Scientist: How does the starting antibody Fv sit on its target, a bacterial YdhG-like domain-containing protein?

Target: MDISEQVEAYLVGLPEPKQADLRQVHARMLSDFPDSRLWFTDGTNEEGKVVANPNIGYGVFALTYADGSSREFYRVGMSANSSGISVYVLGLDDKTYLSRTYGAEIGKASVTGYCIKFTRLSAIDADVLHAAMSHGMTIDHTA

Starting design: VH: QVQLQQSGPELEKPGASVKISCKASGYTLDDLATNWVKQSHGKSLEWIGLIFADTGAASYNQKFRGKATLTVDKSSSTAYMDLLSLTSEDSAVYFCARRDDEDLQGYYWGSGTPVTVSS VL: DIELTQSPAIMSASPGEKVTMTCSASSSDDFLHWYQQKSGTSPKRWIYDTSNLVSGVPGRFSGSGSGNSYSLTISSVEAEDDATYYCQQKRKGLRTFGSGTKVEIK

A model of the two together, with the target as the first chain:
């Protein structure tokens, strides 16, 4: 199944206004990063049981473990849940960066570690959210 | 401590464009937003927008879209605002402001750049 | 859209008096901030998230409020408090300033 089709099926299933909020964020990411890798996980295990929230992912970087092994993962992720919307900016090497840079300007959101969490897109500055997501898409992990 | 040096006063005719600069002096605030604010004589403040120095990303008050364009030169710690198609309504003092590095909820402000559009 | 109405527009006080000014928001939901601007100078952020003083702001200042109604109080005014005070609220990415309260110290 096409990843874009999986993402659309996920979005269609969300209640309003959460669906509209996620669609706006998603459309802007596709517009600005049209050649980046798109990811989707539905949060189910091999047995079809739900073990995590579904996530839309953008971009790719190498996630390296203590034993020296690595795997590919998305740079930026987005998920809806019962309390709101979570955006993950992964691959940062400073867990204080998001809160220091964006926290004072973003509006009504919880900014902790690598996660920005908010209830409604209308309660935050969507341009600041996009700036944080765009930073995650462009940082140089080998610097 | 951070100081914001704004470019000097501008006197322009209607239809012209102007570019205002805001240079930070002091250490290591390139990852912080620079905000821009308009104050017409004897009036309240209007937020124009902000720009992040490290990415160049900006957020605008919709009222100023098409009127103001924000840019940044990260290497010189300088933010810029271009005002296009000036009219007498654009006559104001324009301030830049950046987050205070000792209290991240505070801001340092430039002294302002007066722009006068003669009719 | 947010509309911030400040009251009074102008007030006078003598040193040592308590002053209170108000800011009424047409829409609630976000924290309200206060700025001080002395004549001929740039504004400064003074109080953030309704009640927290920015570093260096004297303890005689306080802020309170919720919903649609907010106040800034100076418990005992001093000559240096002669300024215009603006409230500000962020909503949907827009930063809106109130009309201002000018405090004149006699």

Colleague: It rests on a mostly helical surface. H: and L: mark heavy- and light-chain residues, target residues have no prefix, and numbering is sequential along each chain. In CDR-H2, H:Phe52 lies against Thr101, Tyr102, Val128 and Ala131. Salt bridges join H:Asp31 to Arg100, H:Arg65 to Asp127, and L:Arg95 to Glu105 and Asp125. All structures and outcomes here are computed, not measured.

Scientist: What does H:Tyr107Phe do?

Colleague: It ranks worse than the start. This CDR-H3 tyrosine only grazes Glu105. Its hydroxyl may suit that charged neighbour, but the variant has no reliable pose to confirm this.

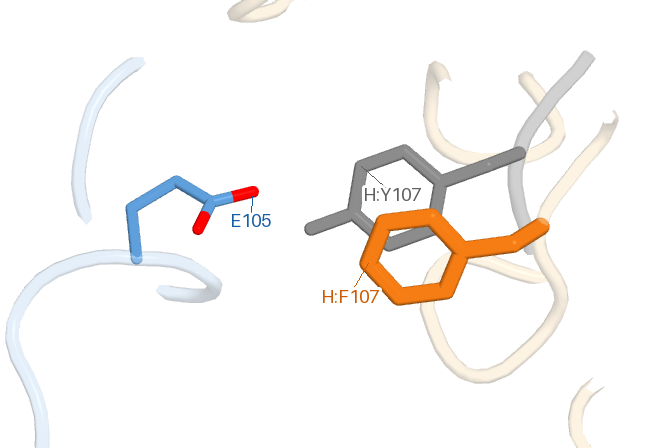
H:Tyr107Phe beside Glu105, with the old side chain gray, the new one orange and target residues blue. These views use one predicted model apiece and draw its polar contacts as dashes; only those that persist from model to model count as bonds in the text.

Scientist: And H:Phe52Val?

Colleague: It is predicted to bind far more weakly. No dependable pose emerges, but valine is probably too short to span the patch the ring covers, from Thr101 and Tyr102 across to Val128 and Ala131.

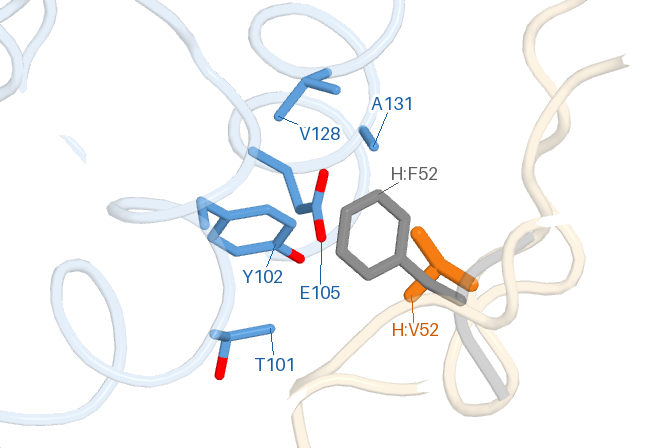
H:Phe52Val overlaid on the earlier pose, with Thr101, Tyr102, Glu105, Val128 and Ala131.

Scientist: What about H:Ala33His, in CDR-H1?

Colleague: The predicted effect is strongly negative. Alanine's methyl group sits against Glu105, where an imidazole ring may not fit. The histidine's own placement is uncertain.

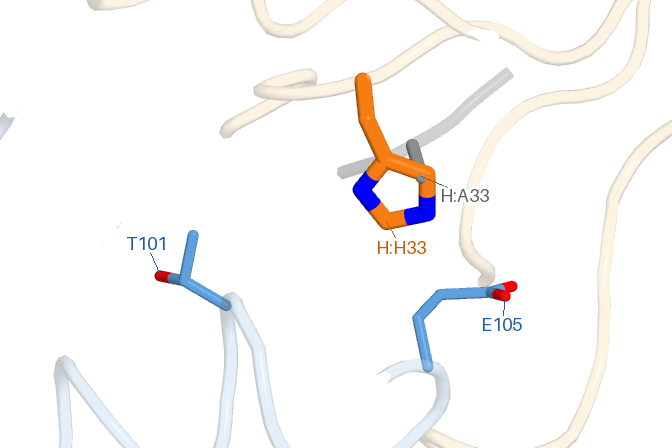
H:Ala33His with Thr101 and Glu105.

Scientist: How does H:Phe52Met fare?

Colleague: It ranks far worse, with no trustworthy pose. Methionine is hydrophobic and longer than valine, so the patch seems to need the ring's flat, rigid shape as well as its nonpolar character.

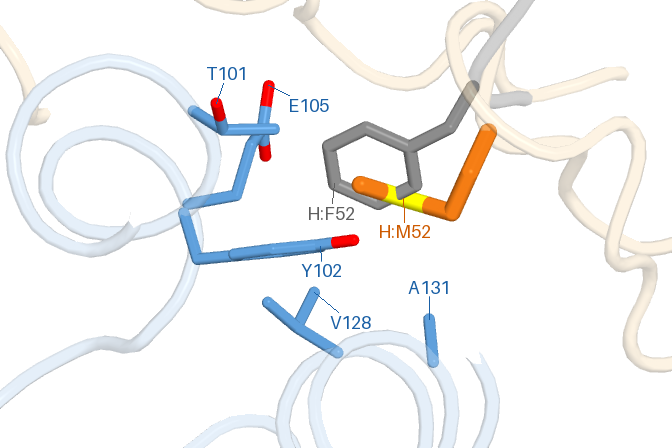
H:Phe52Met with Thr101, Tyr102, Glu105, Val128 and Ala131.

Scientist: And L:Gly93Tyr + L:Arg95Tyr, in CDR-L3?

Colleague: The pair is predicted to bind much more weakly, leaving the start as the incumbent. The glycine skims Ile124 and Asp125, while the arginine makes its salt bridges and hydrogen-bonds to the Glu105 backbone. Lost charge or added bulk could be responsible, but the substitutions come together and the pose is unresolved.

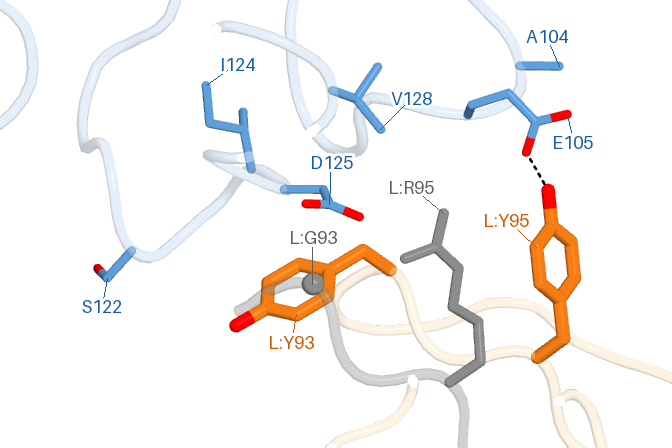
L:Gly93Tyr + L:Arg95Tyr with Ala104, Glu105, Ser122, Ile124, Asp125 and Val128.

Scientist: What happens with L:Phe31Glu, in CDR-L1?

Colleague: It ranks better and becomes the incumbent. The phenylalanine has no lasting contact, and the glutamate merely brushes Gly107, so local contacts explain little. Elsewhere, H:Asp54 gains hydrogen bonds to Tyr102 and His135, while L:Lys92 stops packing against Ser122, suggesting a small shift in seating.

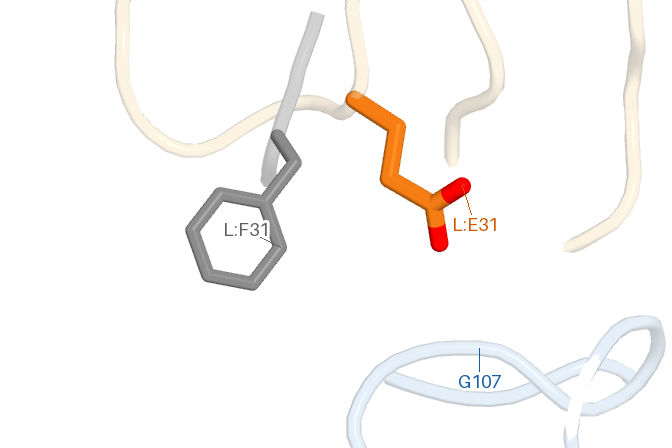
L:Phe31Glu beside Gly107.

Scientist: And H:Ala53Leu + L:Gly93Asn?

Colleague: The predicted effect is negative. Neither residue at H:53 steadily touches the target. L:Asn93 meets Asp125 and hydrogen-bonds to Asp127, but H:Phe52 loses contact with Glu105, and H:Asp54 loses its Tyr102 bond and His135 packing. Disturbing CDR-H2 may outweigh the gain, though this step isolates neither substitution.

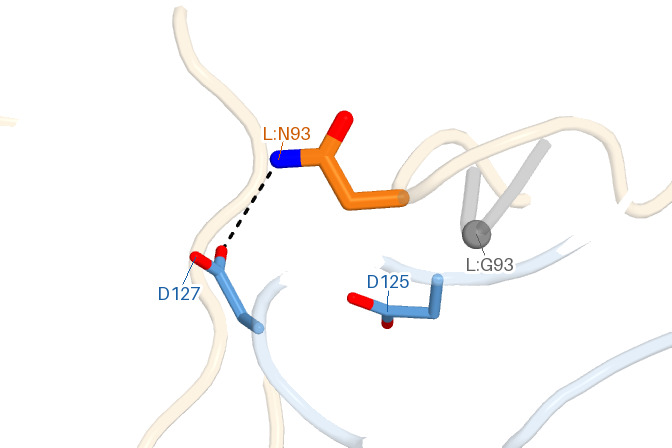
L:Gly93Asn with Asp125 and Asp127.

Scientist: What does H:Phe52Leu give?

Colleague: It ranks far worse than the incumbent and cannot be placed with confidence. Leucine is bulky and nonpolar, but its branched shape presumably cannot reproduce the ring's broad contact.

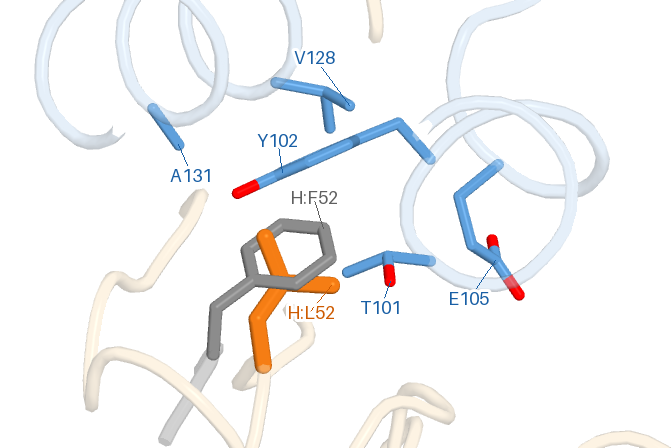
H:Phe52Leu with Thr101, Tyr102, Glu105, Val128 and Ala131.

Scientist: How about L:Asp29Asn, in CDR-L1?

Colleague: The predicted effect is neutral, so the incumbent stays. Removing the charge ends a marginal contact with Lys108. Hydrogen bonds from H:Arg99 and L:Lys90 to the backbones of Ala104 and Glu105, respectively, also disappear without evident cost.

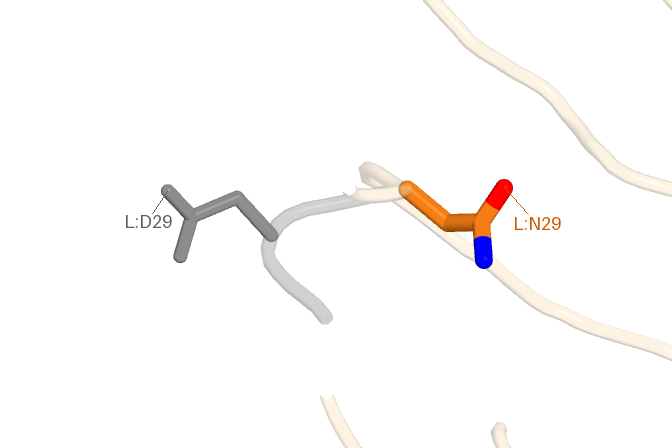
L:Asp29Asn, with the old binder overlaid on the new pose.

Scientist: And H:Arg99Trp, in CDR-H3?

Colleague: It is predicted to bind far more weakly. Arginine lies against Ala104, hydrogen-bonds to its backbone and forms a salt bridge with Glu105. Tryptophan yields no convincing pose, plausibly because it lacks both the charge and the flexibility.

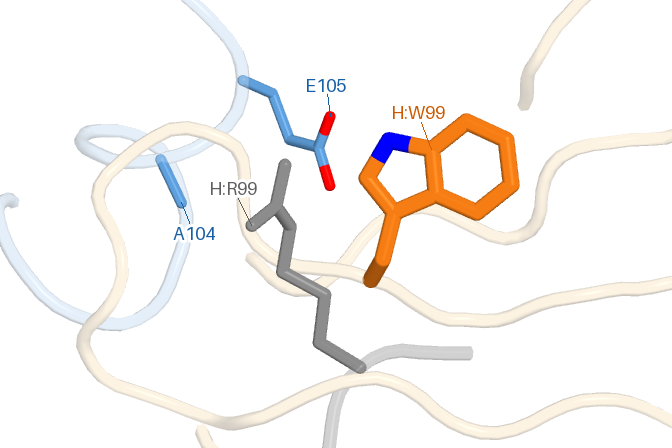
H:Arg99Trp overlaid on the earlier pose, with Ala104 and Glu105.

Scientist: What comes of H:Ala57Val, in CDR-H2?

Colleague: It ranks far better and joins L:Phe31Glu in the incumbent. Alanine reaches only Ala131, whereas valine also meets His130, probably filling spare room along the helix. L:Lys92 regains its Ser122 packing, although H:Asp54 loses its His135 packing and H:Arg99 and L:Lys90 lose bonds to the target backbone.

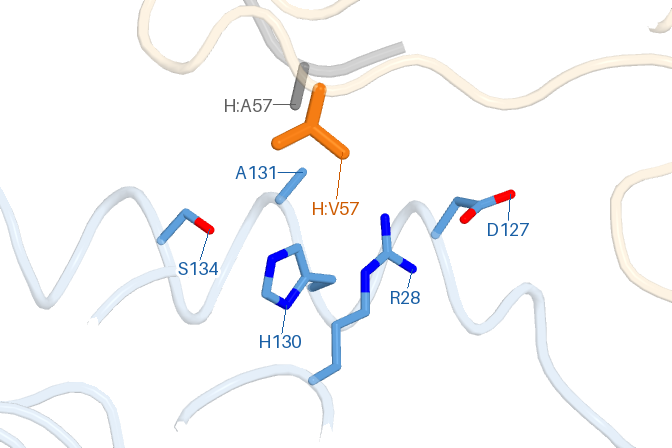
H:Ala57Val with Arg28, Asp127, His130, Ala131 and Ser134.

Scientist: And H:Thr55Ile, in the same loop?

Colleague: The predicted effect is strongly negative. Threonine rests against Ser134 and His135, while isoleucine keeps only Ser134. Despite new polar contacts elsewhere, H:Val57 loses His130 and H:Arg99 loses its Glu105 salt bridge. The larger, nonpolar side chain may displace the loop.

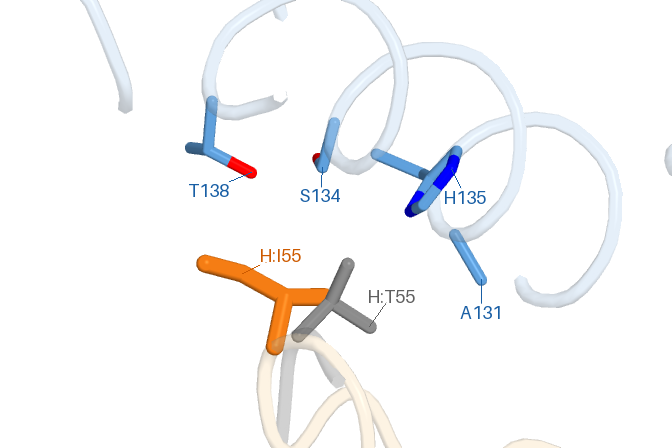
H:Thr55Ile with Ala131, Ser134, His135 and Thr138.

Scientist: What about H:Phe52Leu + H:Asp101Tyr?

Colleague: Together they rank far worse. Leucine retains Tyr102 and Val128 but gives up Thr101, Glu105 and Ala131. In CDR-H3, the aspartate's backbone hydrogen bond to Arg100 goes, and tyrosine finds no steady partner. Since H:Phe52Leu does badly alone, it may account for much of the loss.

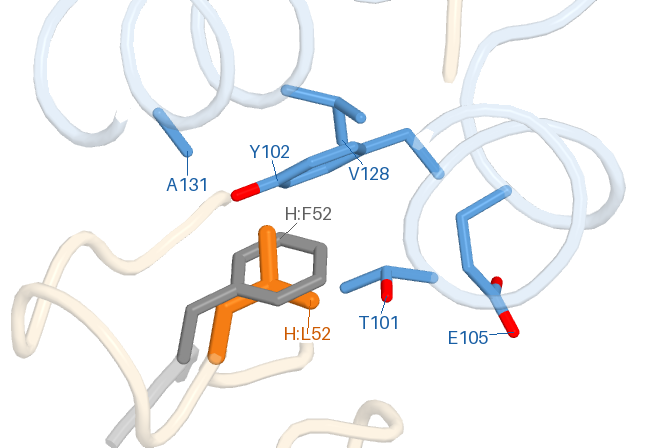
H:Phe52Leu with Thr101, Tyr102, Glu105, Val128 and Ala131.

Scientist: How does H:Asp54Asn compare?

Colleague: It ranks about the same and is not kept. Asparagine preserves the hydrogen bonds to Tyr102 and His135 and adds another to Tyr97. Hydrogen bonding appears to matter more here than charge.

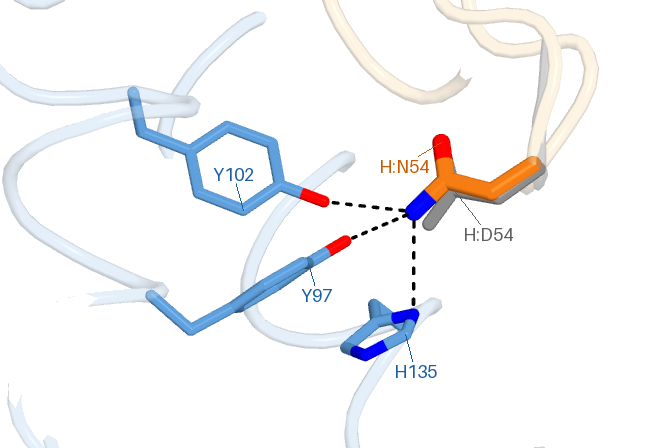
H:Asp54Asn with Tyr97, Tyr102 and His135.

Scientist: And H:Asp30Thr + L:Gly93Asn?

Colleague: The pair is predicted to bind more tightly, and both enter the incumbent. Neither residue at H:30, in CDR-H1, holds a target contact. L:Asn93 settles against Asp125, which glycine only skims, and L:Lys90 moves its hydrogen bond from the backbone of Ala104 to that of Glu105. The asparagine also appears in an earlier losing pair, and neither substitution can be credited alone.

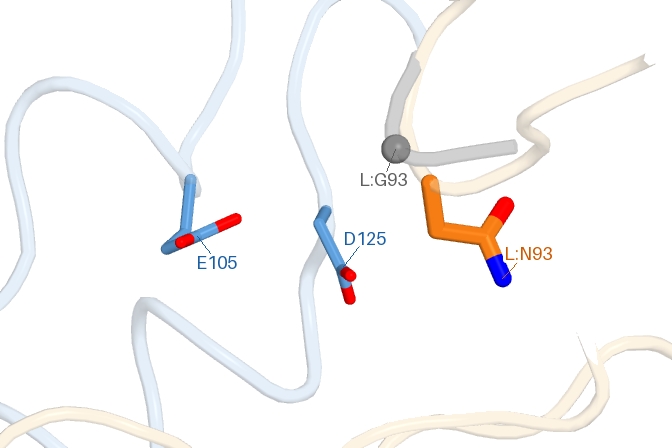
L:Gly93Asn with Glu105 and Asp125.

Scientist: What does H:Leu32Ile + H:Ala53Ser do?

Colleague: It ranks worse, so the incumbent stands. H:Leu32 lightly touches Arg100 and Thr101, isoleucine grazes only Arg100, and H:53 still has no steady contact. Other residues gain contacts with Arg100 and Glu105, so the interface does not readily explain the decline.

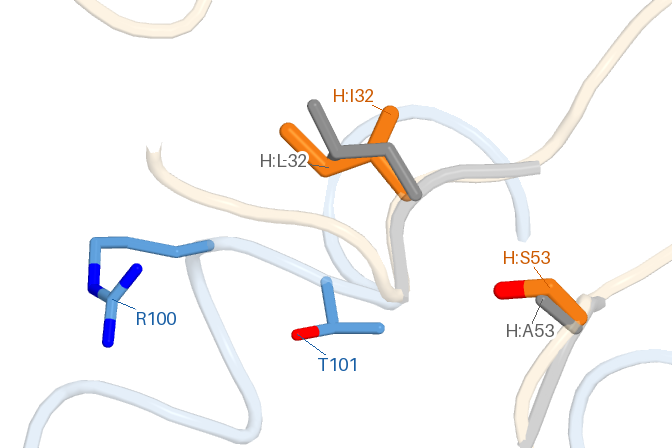
H:Leu32Ile + H:Ala53Ser with Arg100 and Thr101.

Scientist: Which design is best overall?

Colleague: The one carrying H:Asp30Thr + H:Ala57Val + L:Phe31Glu + L:Gly93Asn. It ranks far better than the start, and its interface is modelled with confidence.

Final design: VH: QVQLQQSGPELEKPGASVKISCKASGYTLTDLATNWVKQSHGKSLEWIGLIFADTGVASYNQKFRGKATLTVDKSSSTAYMDLLSLTSEDSAVYFCARRDDEDLQGYYWGSGTPVTVSS VL: DIELTQSPAIMSASPGEKVTMTCSASSSDDELHWYQQKSGTSPKRWIYDTSNLVSGVPGRFSGSGSGNSYSLTISSVEAEDDATYYCQQKRKNLRTFGSGTKVEIK

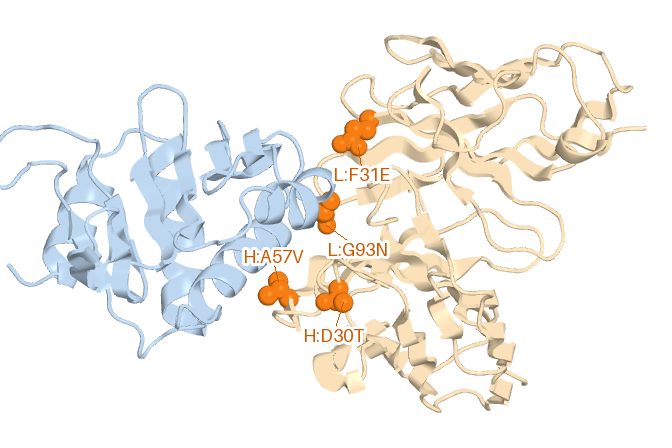
The final complex, target pale blue and binder pale orange, with side chains that differ from the start as orange spheres.

Scientist: So what does this target want from a binder?

Colleague: The predictions favor a closely fitted CDR-H2. That means phenylalanine at H:52 over the patch around Tyr102 and Val128, valine at H:57 against His130 and Ala131, small, polar threonine at H:55, and aspartate or asparagine at H:54 to hydrogen-bond with Tyr102 and His135.

They also favor arginine facing Glu105 at H:99 and probably L:95, though the latter changes only in a pair. At the edge, glutamate is preferred to phenylalanine at L:31, and H:Thr30 and L:Asn93 are supported together.

The substitutions to avoid are valine, leucine or methionine at H:52, histidine at H:33, isoleucine at H:55, phenylalanine at H:107, and aromatic rings in place of those arginines.